# Fitting a minibinder to the helical surface of DhaS

This site on DhaS, the dihydroxyacetone kinase transcriptional activator from the Terrabacteria group, mixes aromatic and aliphatic side chains with carboxylates, lysines and arginines. A binder has to cover the greasy patches without stranding the charges between them. Our candidate is a three-helix minibinder of 91 residues. Nothing here is measured: all structures and binding effects are computational predictions.

Target sequence: MSQITKMALEASLKKLLRTKPLDKITIQEITDDCGISRSAFYYHFQDIYALVEWCALEDFSKALGGRKTMDTWEDGLRAILQEVVEEKDFISNIYHNANHDLIVKYLSAQTEQLLFGVVQEESKGLTVTEGQKHYVAHFYQFGFVGMVTEWFGKGMKEDIDAFVDRFATMLNGSFRNALEQFDQCNKGLKAK

Starting binder: HFFFFLFFSLLSFYAQQAAKASKNDSNSSEAKRLIKRALRFLEKALKKAKKSGDERAMSMLELFISELKKNFDNPEVVRELDRILERVKSQ

Modelled complex:
Amino acid sequence: MSQITKMALEASLKKLLRTKPLDKITIQEITDDCGISRSAFYYHFQDIYALVEWCALEDFSKALGGRKTMDTWEDGLRAILQEVVEEKDFISNIYHNANHDLIVKYLSAQTEQLLFGVVQEESKGLTVTEGQKHYVAHFYQFGFVGMVTEWFGKGMKEDIDAFVDRFATMLNGSFRNALEQFDQCNKGLKAK
Amino acid sequence: HFFFFLFFSLLSFYAQQAAKASKNDSNSSEAKRLIKRALRFLEKALKKAKKSGDERAMSMLELFISELKKNFDNPEVVRELDRILERVKSQ
């Protein structure tokens, strides 16, 4: 029963966050939206931020340990773009009304992690340092994130599969070629 | 997933409000209150992430703590954020 009340408040909060920033949402709006009294709200939460904290920790807990590994790095990139499309109103609200540097840095970190998997596989048999492998993944995530940011700003008109396929086609052999340059440099110290 | 965006919304709000309060007084009691709130929230998230062993969640917390730290000049606040950050990195 108290859990049902908290879930209704959560649903209302998330609905409102798609249209306006957190600092413009009132307890009255939430309670009016879900038909719960202000007294019932305060029984569960001291303020709006207590509700947001509870929602964030619940979602965080549900995401922990339950995620499936992606089959390919391209599938991982598709999943990132699909989430951007599905949450476009929420992301747009954050992008315009919150610290959008943080969301870009998060996307960069997720992309780099996926690309590092490619770099690890392509580095087999080569003499390259961990720093060199990270450098390659770091470089290419800038390209992807920059293109995603532009795509988002233009209204997400290009198809996700077309976007990822073009990106992957352009990079075909590029990871290996970049690593081979570092390998030659490490072995010969002359290739530059 | 919504938990990332709620984290962004909440931490961005705490950072903005703490920065606004600190404009007039770097030792503002309002800024300190908001920061304590953010630290308690991050500690709860860290406990959950460490218990689960989820490295992706740990990387996310490291990022959020590092970004939150940039909004504060108070040495005590920076020190407390650094302590949490060390716990994230020491895994």

The binder's first helix lays a run of phenylalanines against the target. Its second follows the target helix bearing Glu53, Leu57 and Phe60, and its third reaches target Leu102, Lys105 and Tyr106. Each mutant is made from the best design so far, the reference, and its replacements carry forward only if it improves on that design.

## Tryptophan in place of Tyr14

Binder Tyr14, in helix 1, hydrogen-bonds to target Glu53. Applied to this binder, tryptophan is predicted to be detrimental to binding. The indole rests on target Tyr49, but the hydrogen bond goes, as does the salt bridge from binder Arg37 to Glu53. Binder Lys44 picks up that carboxylate, apparently without making up the loss.

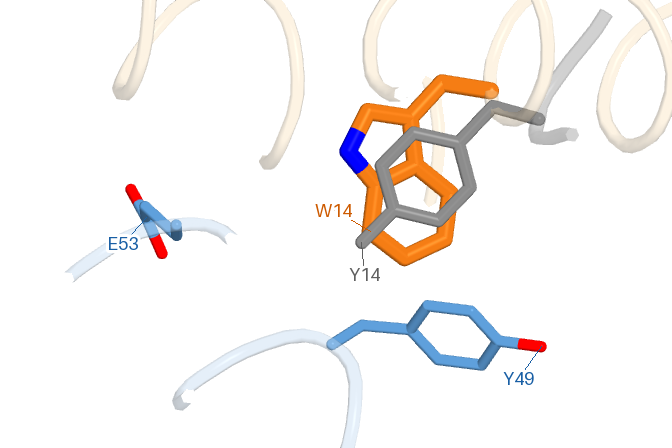
Tryptophan (orange) in place of binder Tyr14 (gray), with target Tyr49 and Glu53 (blue). In every panel, a dashed line is a polar contact in that particular model; some don't hold up in repeat predictions, and the text doesn't count them.

## Arginine in place of Leu63, aspartate in place of Lys70

In binder helix 3, Leu63 lies against target Lys105 and Tyr106, while Lys70 sits near the like charge of Lys105. Under these replacements, the computed affinity moves downward. Arg63 reaches target Ala109 and pairs with target Glu112, and Asp70 finds no lasting partner. The lost leucine packing may outweigh the improved electrostatics, though the two changes cannot be separated here.

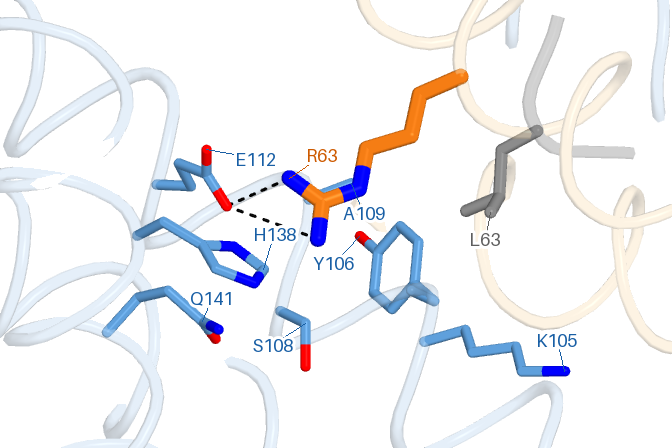
Arginine in place of binder Leu63, with target Lys105, Tyr106, Ala109 and Glu112.

## Isoleucine in place of Phe7

Binder Phe7, in helix 1, covers target Ala56 and Phe60. It seems from the prediction that isoleucine, when placed in the reference, is unfavorable to binding. It only grazes Ala56 and loses Phe60, probably because a short, branched side chain lacks the ring's reach.

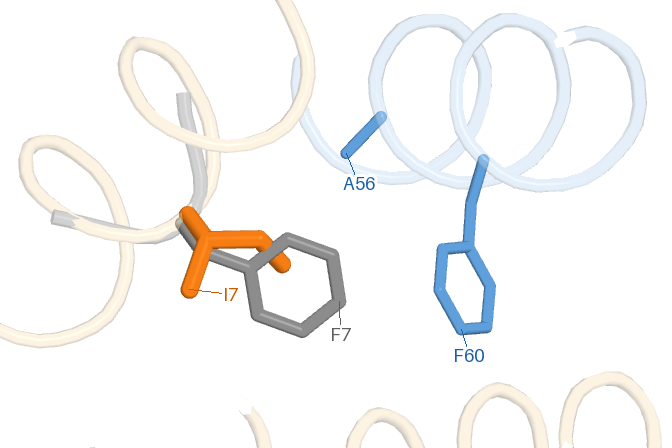
Isoleucine in place of binder Phe7, with target Ala56 and Phe60.

## Tyrosine in place of Phe2, arginine in place of Leu61

Phe2, in the binder's opening loop, touches target Lys14, Arg18, Glu87 and Phe90; Leu61, in helix 3, touches target Phe60. The binder with both replacements is predicted to underperform the reference. Tyr2 keeps much of the old packing, whereas Arg61 has no steady contact. I suspect the cost lies in trading a hydrophobic partner of Phe60 for a charge, but neither replacement is tested alone.

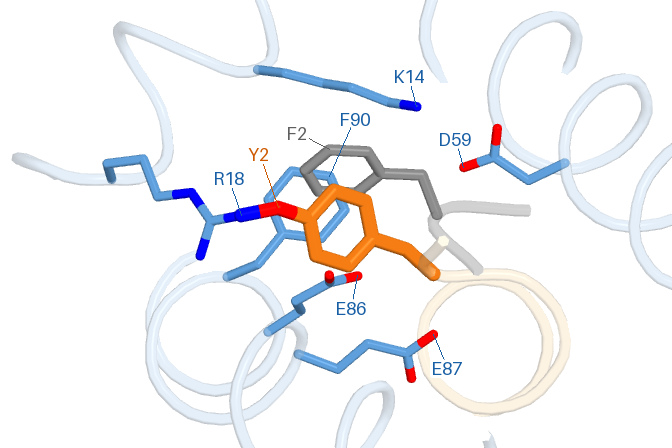
Tyrosine in place of binder Phe2, with target Lys14, Arg18, Glu86, Glu87 and Phe90.

## Phenylalanine in place of Met60

Binder Met60, in helix 3, contacts target Phe60 and Tyr106. When binding is assessed for the phenylalanine mutant, it is predicted to bind more strongly than the reference, and it takes over that role. The new ring keeps Tyr106 and lets go of target Phe60, while the backbone of binder Phe3 gains a hydrogen bond to target Glu83. A rigid aromatic face plausibly suits the tyrosine better than a flexible thioether does.

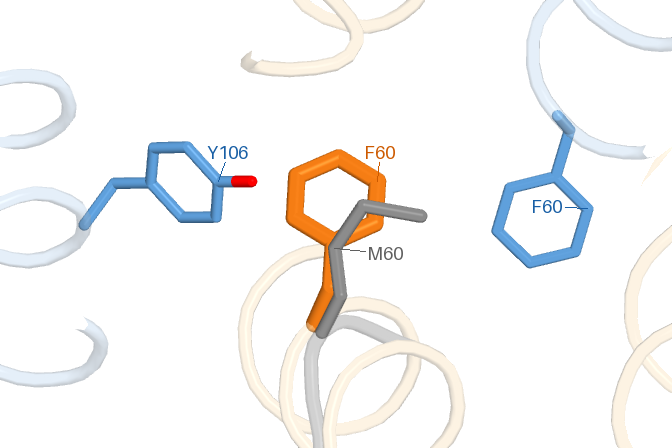
Phenylalanine in place of binder Met60, with target Phe60 and Tyr106.

## Arginine in place of His1, lysine in place of Arg37

The binder's terminal His1 just brushes target Arg67, Met70 and Glu83. Its Arg37, in helix 2, forms salt bridges with target Asp47 and Glu53 and leans on target Tyr49. Together, the replacements are predicted to be strongly detrimental to binding. Arg1 pairs with target Glu87 but also approaches the positive target Lys14, and Lys37 loses the bridges. Lysine probably cannot span the carboxylates as a guanidinium does, although Arg1 may share the blame.

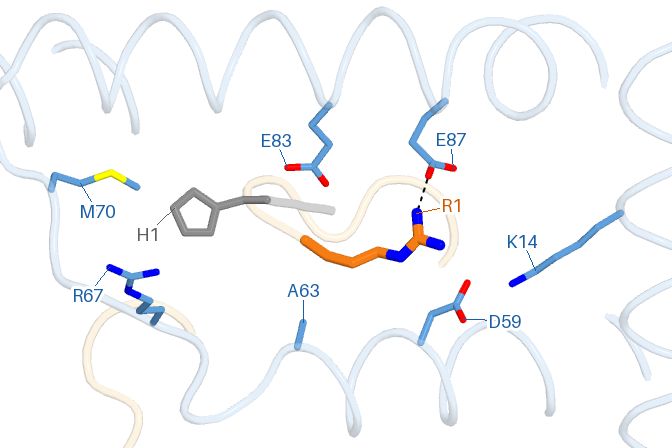
Arginine in place of binder His1, with target Lys14, Ala63, Glu83 and Glu87.

## Methionine in place of both Phe5 and Gln16

In binder helix 1, Phe5 sits among target Glu87, Phe90, Ile91 and Ile94, and Gln16 skims target Asp23. With the two methionines, the modelled affinity falls. Met5 keeps Ile91 and finds target Tyr106 but leaves the rest of the patch, while Met16 hardly reaches target His96 and Asn97. Backbone hydrogen bonds to target Glu83 also disappear. Losing the ring beside Phe90 is a plausible cause, though not an isolated one.

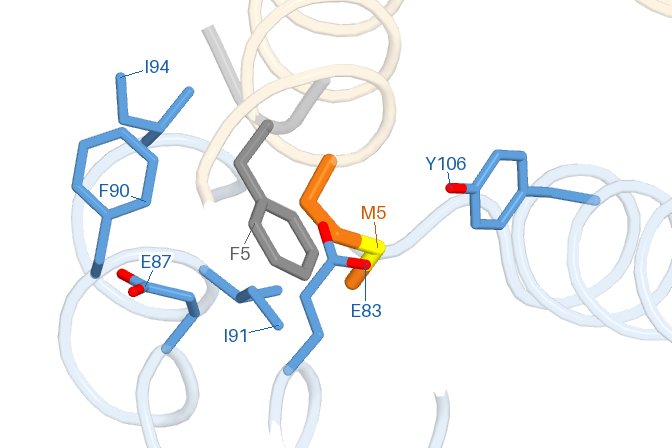
Methionine in place of binder Phe5, with target Glu87, Phe90, Ile91, Ile94 and Tyr106.

## Lysine in place of Leu63

Binder Leu63 now rests on target Leu102, Lys105 and Tyr106. In the prediction, lysine here seems highly unfavorable to binding. It holds no steady contact, and the whole binder shifts on the target. As with arginine earlier, the likely trouble is a positive charge where a nonpolar side chain had fitted beside Lys105.

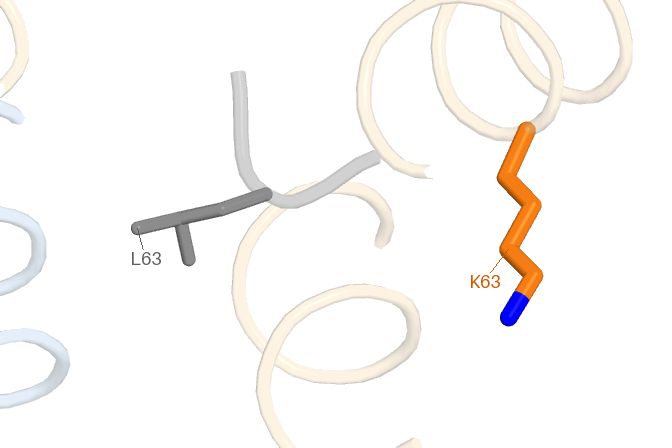
Lysine in place of binder Leu63, with the old binder laid onto the new pose and no target residue near enough to draw.

## Arginine in place of Lys44

Binder Lys44, in helix 2, lies along target Leu57. The binder with arginine is expected to roughly match the reference, so lysine stays. Arginine makes the same contact, presumably through the aliphatic stem that both residues offer.

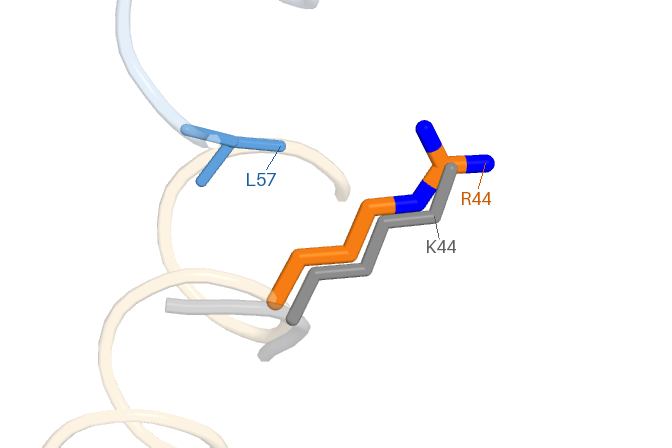
Arginine in place of binder Lys44, with target Leu57.

## Serine in place of His1, glutamate in place of Arg56

Binder His1 has only glancing contacts, while Arg56, in helix 3, touches target Gln113 and, despite the like charge, target Arg67. Assessed against the target, this mutant is predicted to bind less strongly than the reference. Glu56 makes a salt bridge with Arg67, and the Ser1 backbone bonds to target Glu83, but binder Phe2 and Phe3 lose their backbone bonds to it. That rearrangement may offset any benefit from the ion pair.

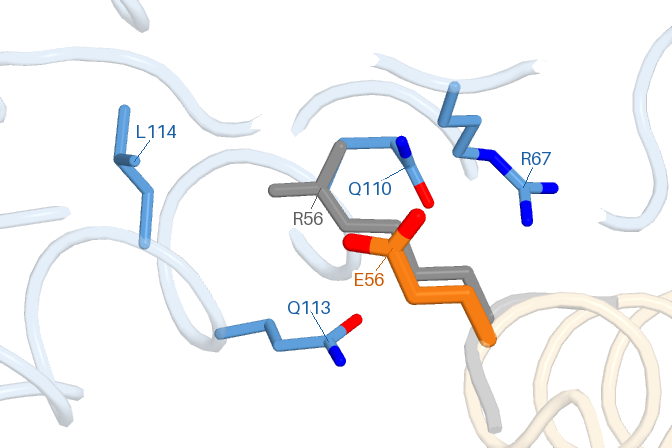
Glutamate in place of binder Arg56, with target Arg67, Gln110, Gln113 and Leu114.

## Serine in place of Phe2, arginine in place of Ser59

In the current reference, binder Phe2 touches target Asp59 and bonds through its backbone to target Glu83; binder Ser59, in helix 3, has no steady partner. Applied to this binder, the pair is predicted to be beneficial for binding, and both replacements join the reference. Ser2 sits against target Glu87, Arg59 reaches target Gln113, and binder Phe3 moves onto target Asp59, Phe60 and Ala63. The gain could come from arginine's reach, from a smaller neighbor letting Phe3 resettle, or from both.

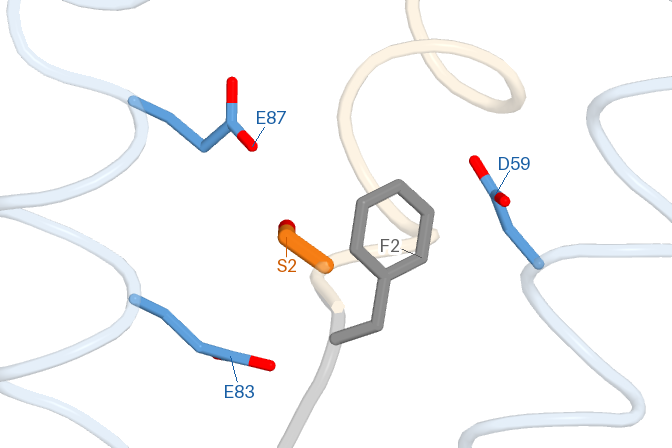
Serine in place of binder Phe2, with target Asp59, Glu83 and Glu87.

## Alanine in place of Ser52

Binder Ser52, late in helix 2, touches target Leu64 and makes a backbone hydrogen bond with target Lys68. Under this replacement, the computed affinity drops sharply. Alanine keeps Leu64 but loses the hydrogen bond, and helix 1 sheds contacts with target Ala56 and Leu102. The hydroxyl may help set the local backbone geometry.

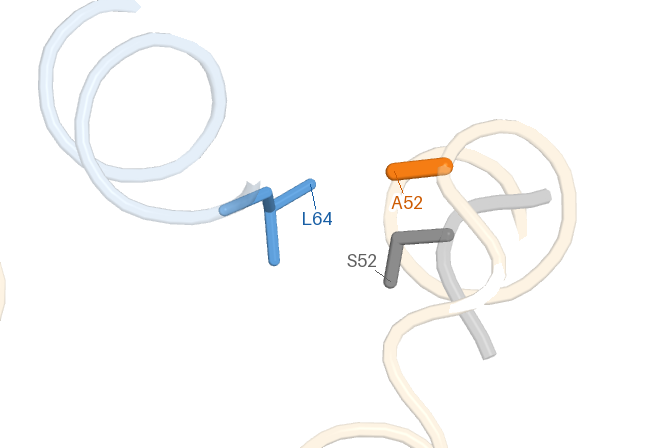
Alanine in place of binder Ser52, with target Leu64.

## Histidine in place of Phe8

Binder Phe8, in helix 1, nestles against target Leu102, Ile103 and Tyr106. Placed in the reference, histidine seems very unfavorable to predicted binding. It retains only Leu102, which binder Leu11 no longer touches. The smaller, polar imidazole is probably a poor match for this hydrophobic patch.

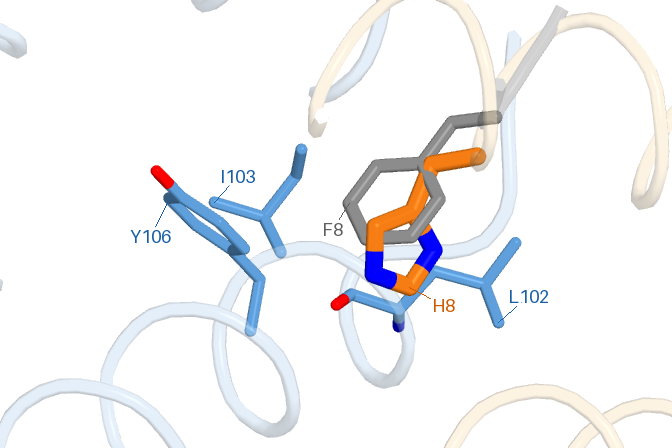
Histidine in place of binder Phe8, with target Leu102, Ile103 and Tyr106.

## Valine in place of Phe4, tyrosine in place of Arg37

Binder Phe4, in helix 1, spans target Glu83 and Tyr106, and binder Arg37 bridges target Asp47 and Glu53. The mutant is predicted to underperform the reference by a wide margin. Val4 keeps only Tyr106, and Tyr37 merely grazes target Gln46 and Glu53. Either could be costly, though another large loss on removing Arg37 suggests that its salt bridges matter.

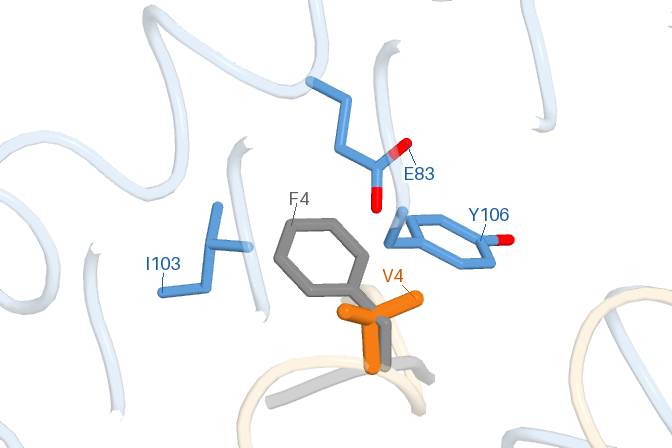
Valine in place of binder Phe4, with target Glu83, Ile103 and Tyr106.

## Leucine in place of Phe7, glutamate in place of Arg56

Binder Phe7 still covers target Ala56 and Phe60. Binder Arg56 now lies across target Arg67, Gln110, Gln113 and Leu114, with a backbone hydrogen bond to Gln110. On assessment, this mutant is computed to bind far less strongly than the reference. Leu7, like isoleucine before it, scarcely reaches Ala56. Glu56 again pairs with Arg67 but gives up Gln110 and Leu114, so lost packing at either position may outweigh the salt bridge.

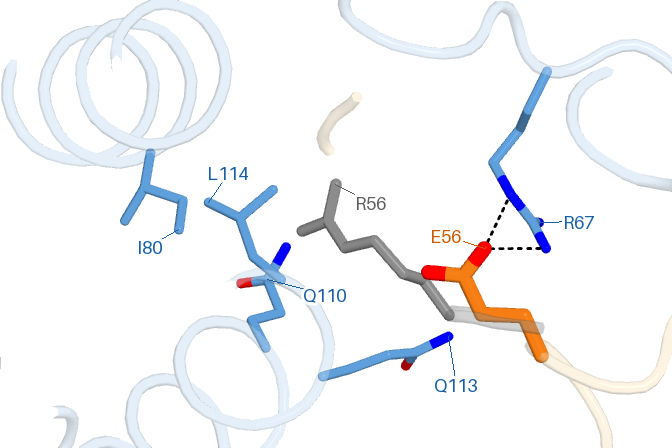
Glutamate in place of binder Arg56, with target Arg67, Ile80, Gln110, Gln113 and Leu114.

## Tyrosine in place of Phe5

Binder Phe5 now contacts target Glu87 and Phe90. Tyrosine here is predicted to be severely detrimental to binding. The ring keeps Phe90 and exchanges Glu87 for target Leu17 and Ile94. Those contacts alone do not explain so large a loss; burying a hydroxyl among nonpolar groups might.

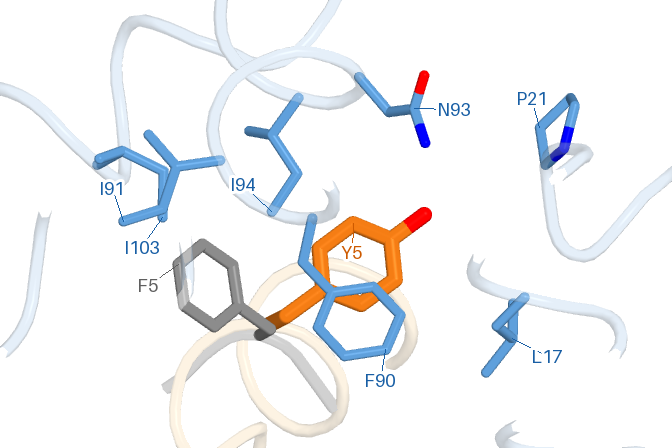
Tyrosine in place of binder Phe5, with target Leu17, Phe90, Ile91 and Ile94.

## Arginine in place of Lys32

Binder Lys32, in helix 2, makes no lasting contact with the target. Under this replacement, the predicted affinity moves steeply downward. Arginine makes none either, and the contacts offer no explanation.

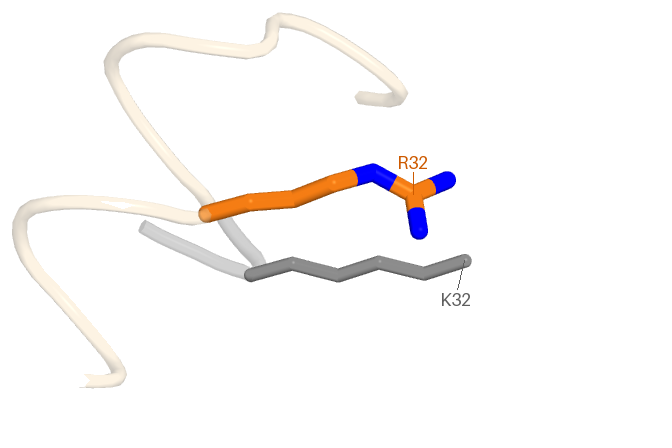
Arginine in place of binder Lys32, with the old binder laid onto the new pose and no target residue within drawing range.

## The resulting binder and what DhaS asks of it

The best design carries phenylalanine in place of Met60, serine in place of Phe2 and arginine in place of Ser59. It is predicted to bind better than the start, and its interface is modelled with confidence.

Final binder: HSFFFLFFSLLSFYAQQAAKASKNDSNSSEAKRLIKRALRFLEKALKKAKKSGDERAMRFLELFISELKKNFDNPEVVRELDRILERVKSQ

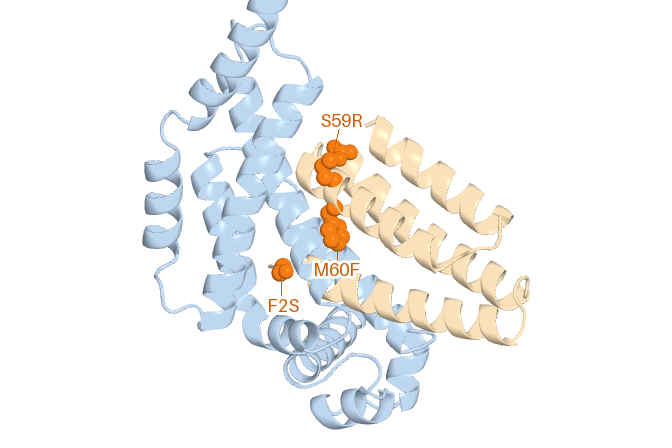
The final complex, with the target pale blue, the binder pale orange and the side chains that differ from the start as orange spheres.

The predictions favor a nonpolar, largely aromatic center: binder Phe5 against target Phe90, binder Phe7 over target Ala56 and Phe60, and binder Phe8 on target Leu102, Ile103 and Tyr106. From helix 3, they favor phenylalanine at 60 and leucine at 63 beside that same Tyr106.

Around this center they favor specific polar groups: binder Tyr14 and probably Arg37 facing target Glu53, and serine at binder position 52. Position 44 accepts lysine or arginine, while serine at 2 and arginine at 59 are supported only as a pair.

They argue against shrinking the helix 1 phenylalanines or making them more polar, and against putting a charge at 63 or, less certainly, 61. New salt bridges deserve caution too: every mutant that gains one also gives up other contacts and is predicted to bind more weakly.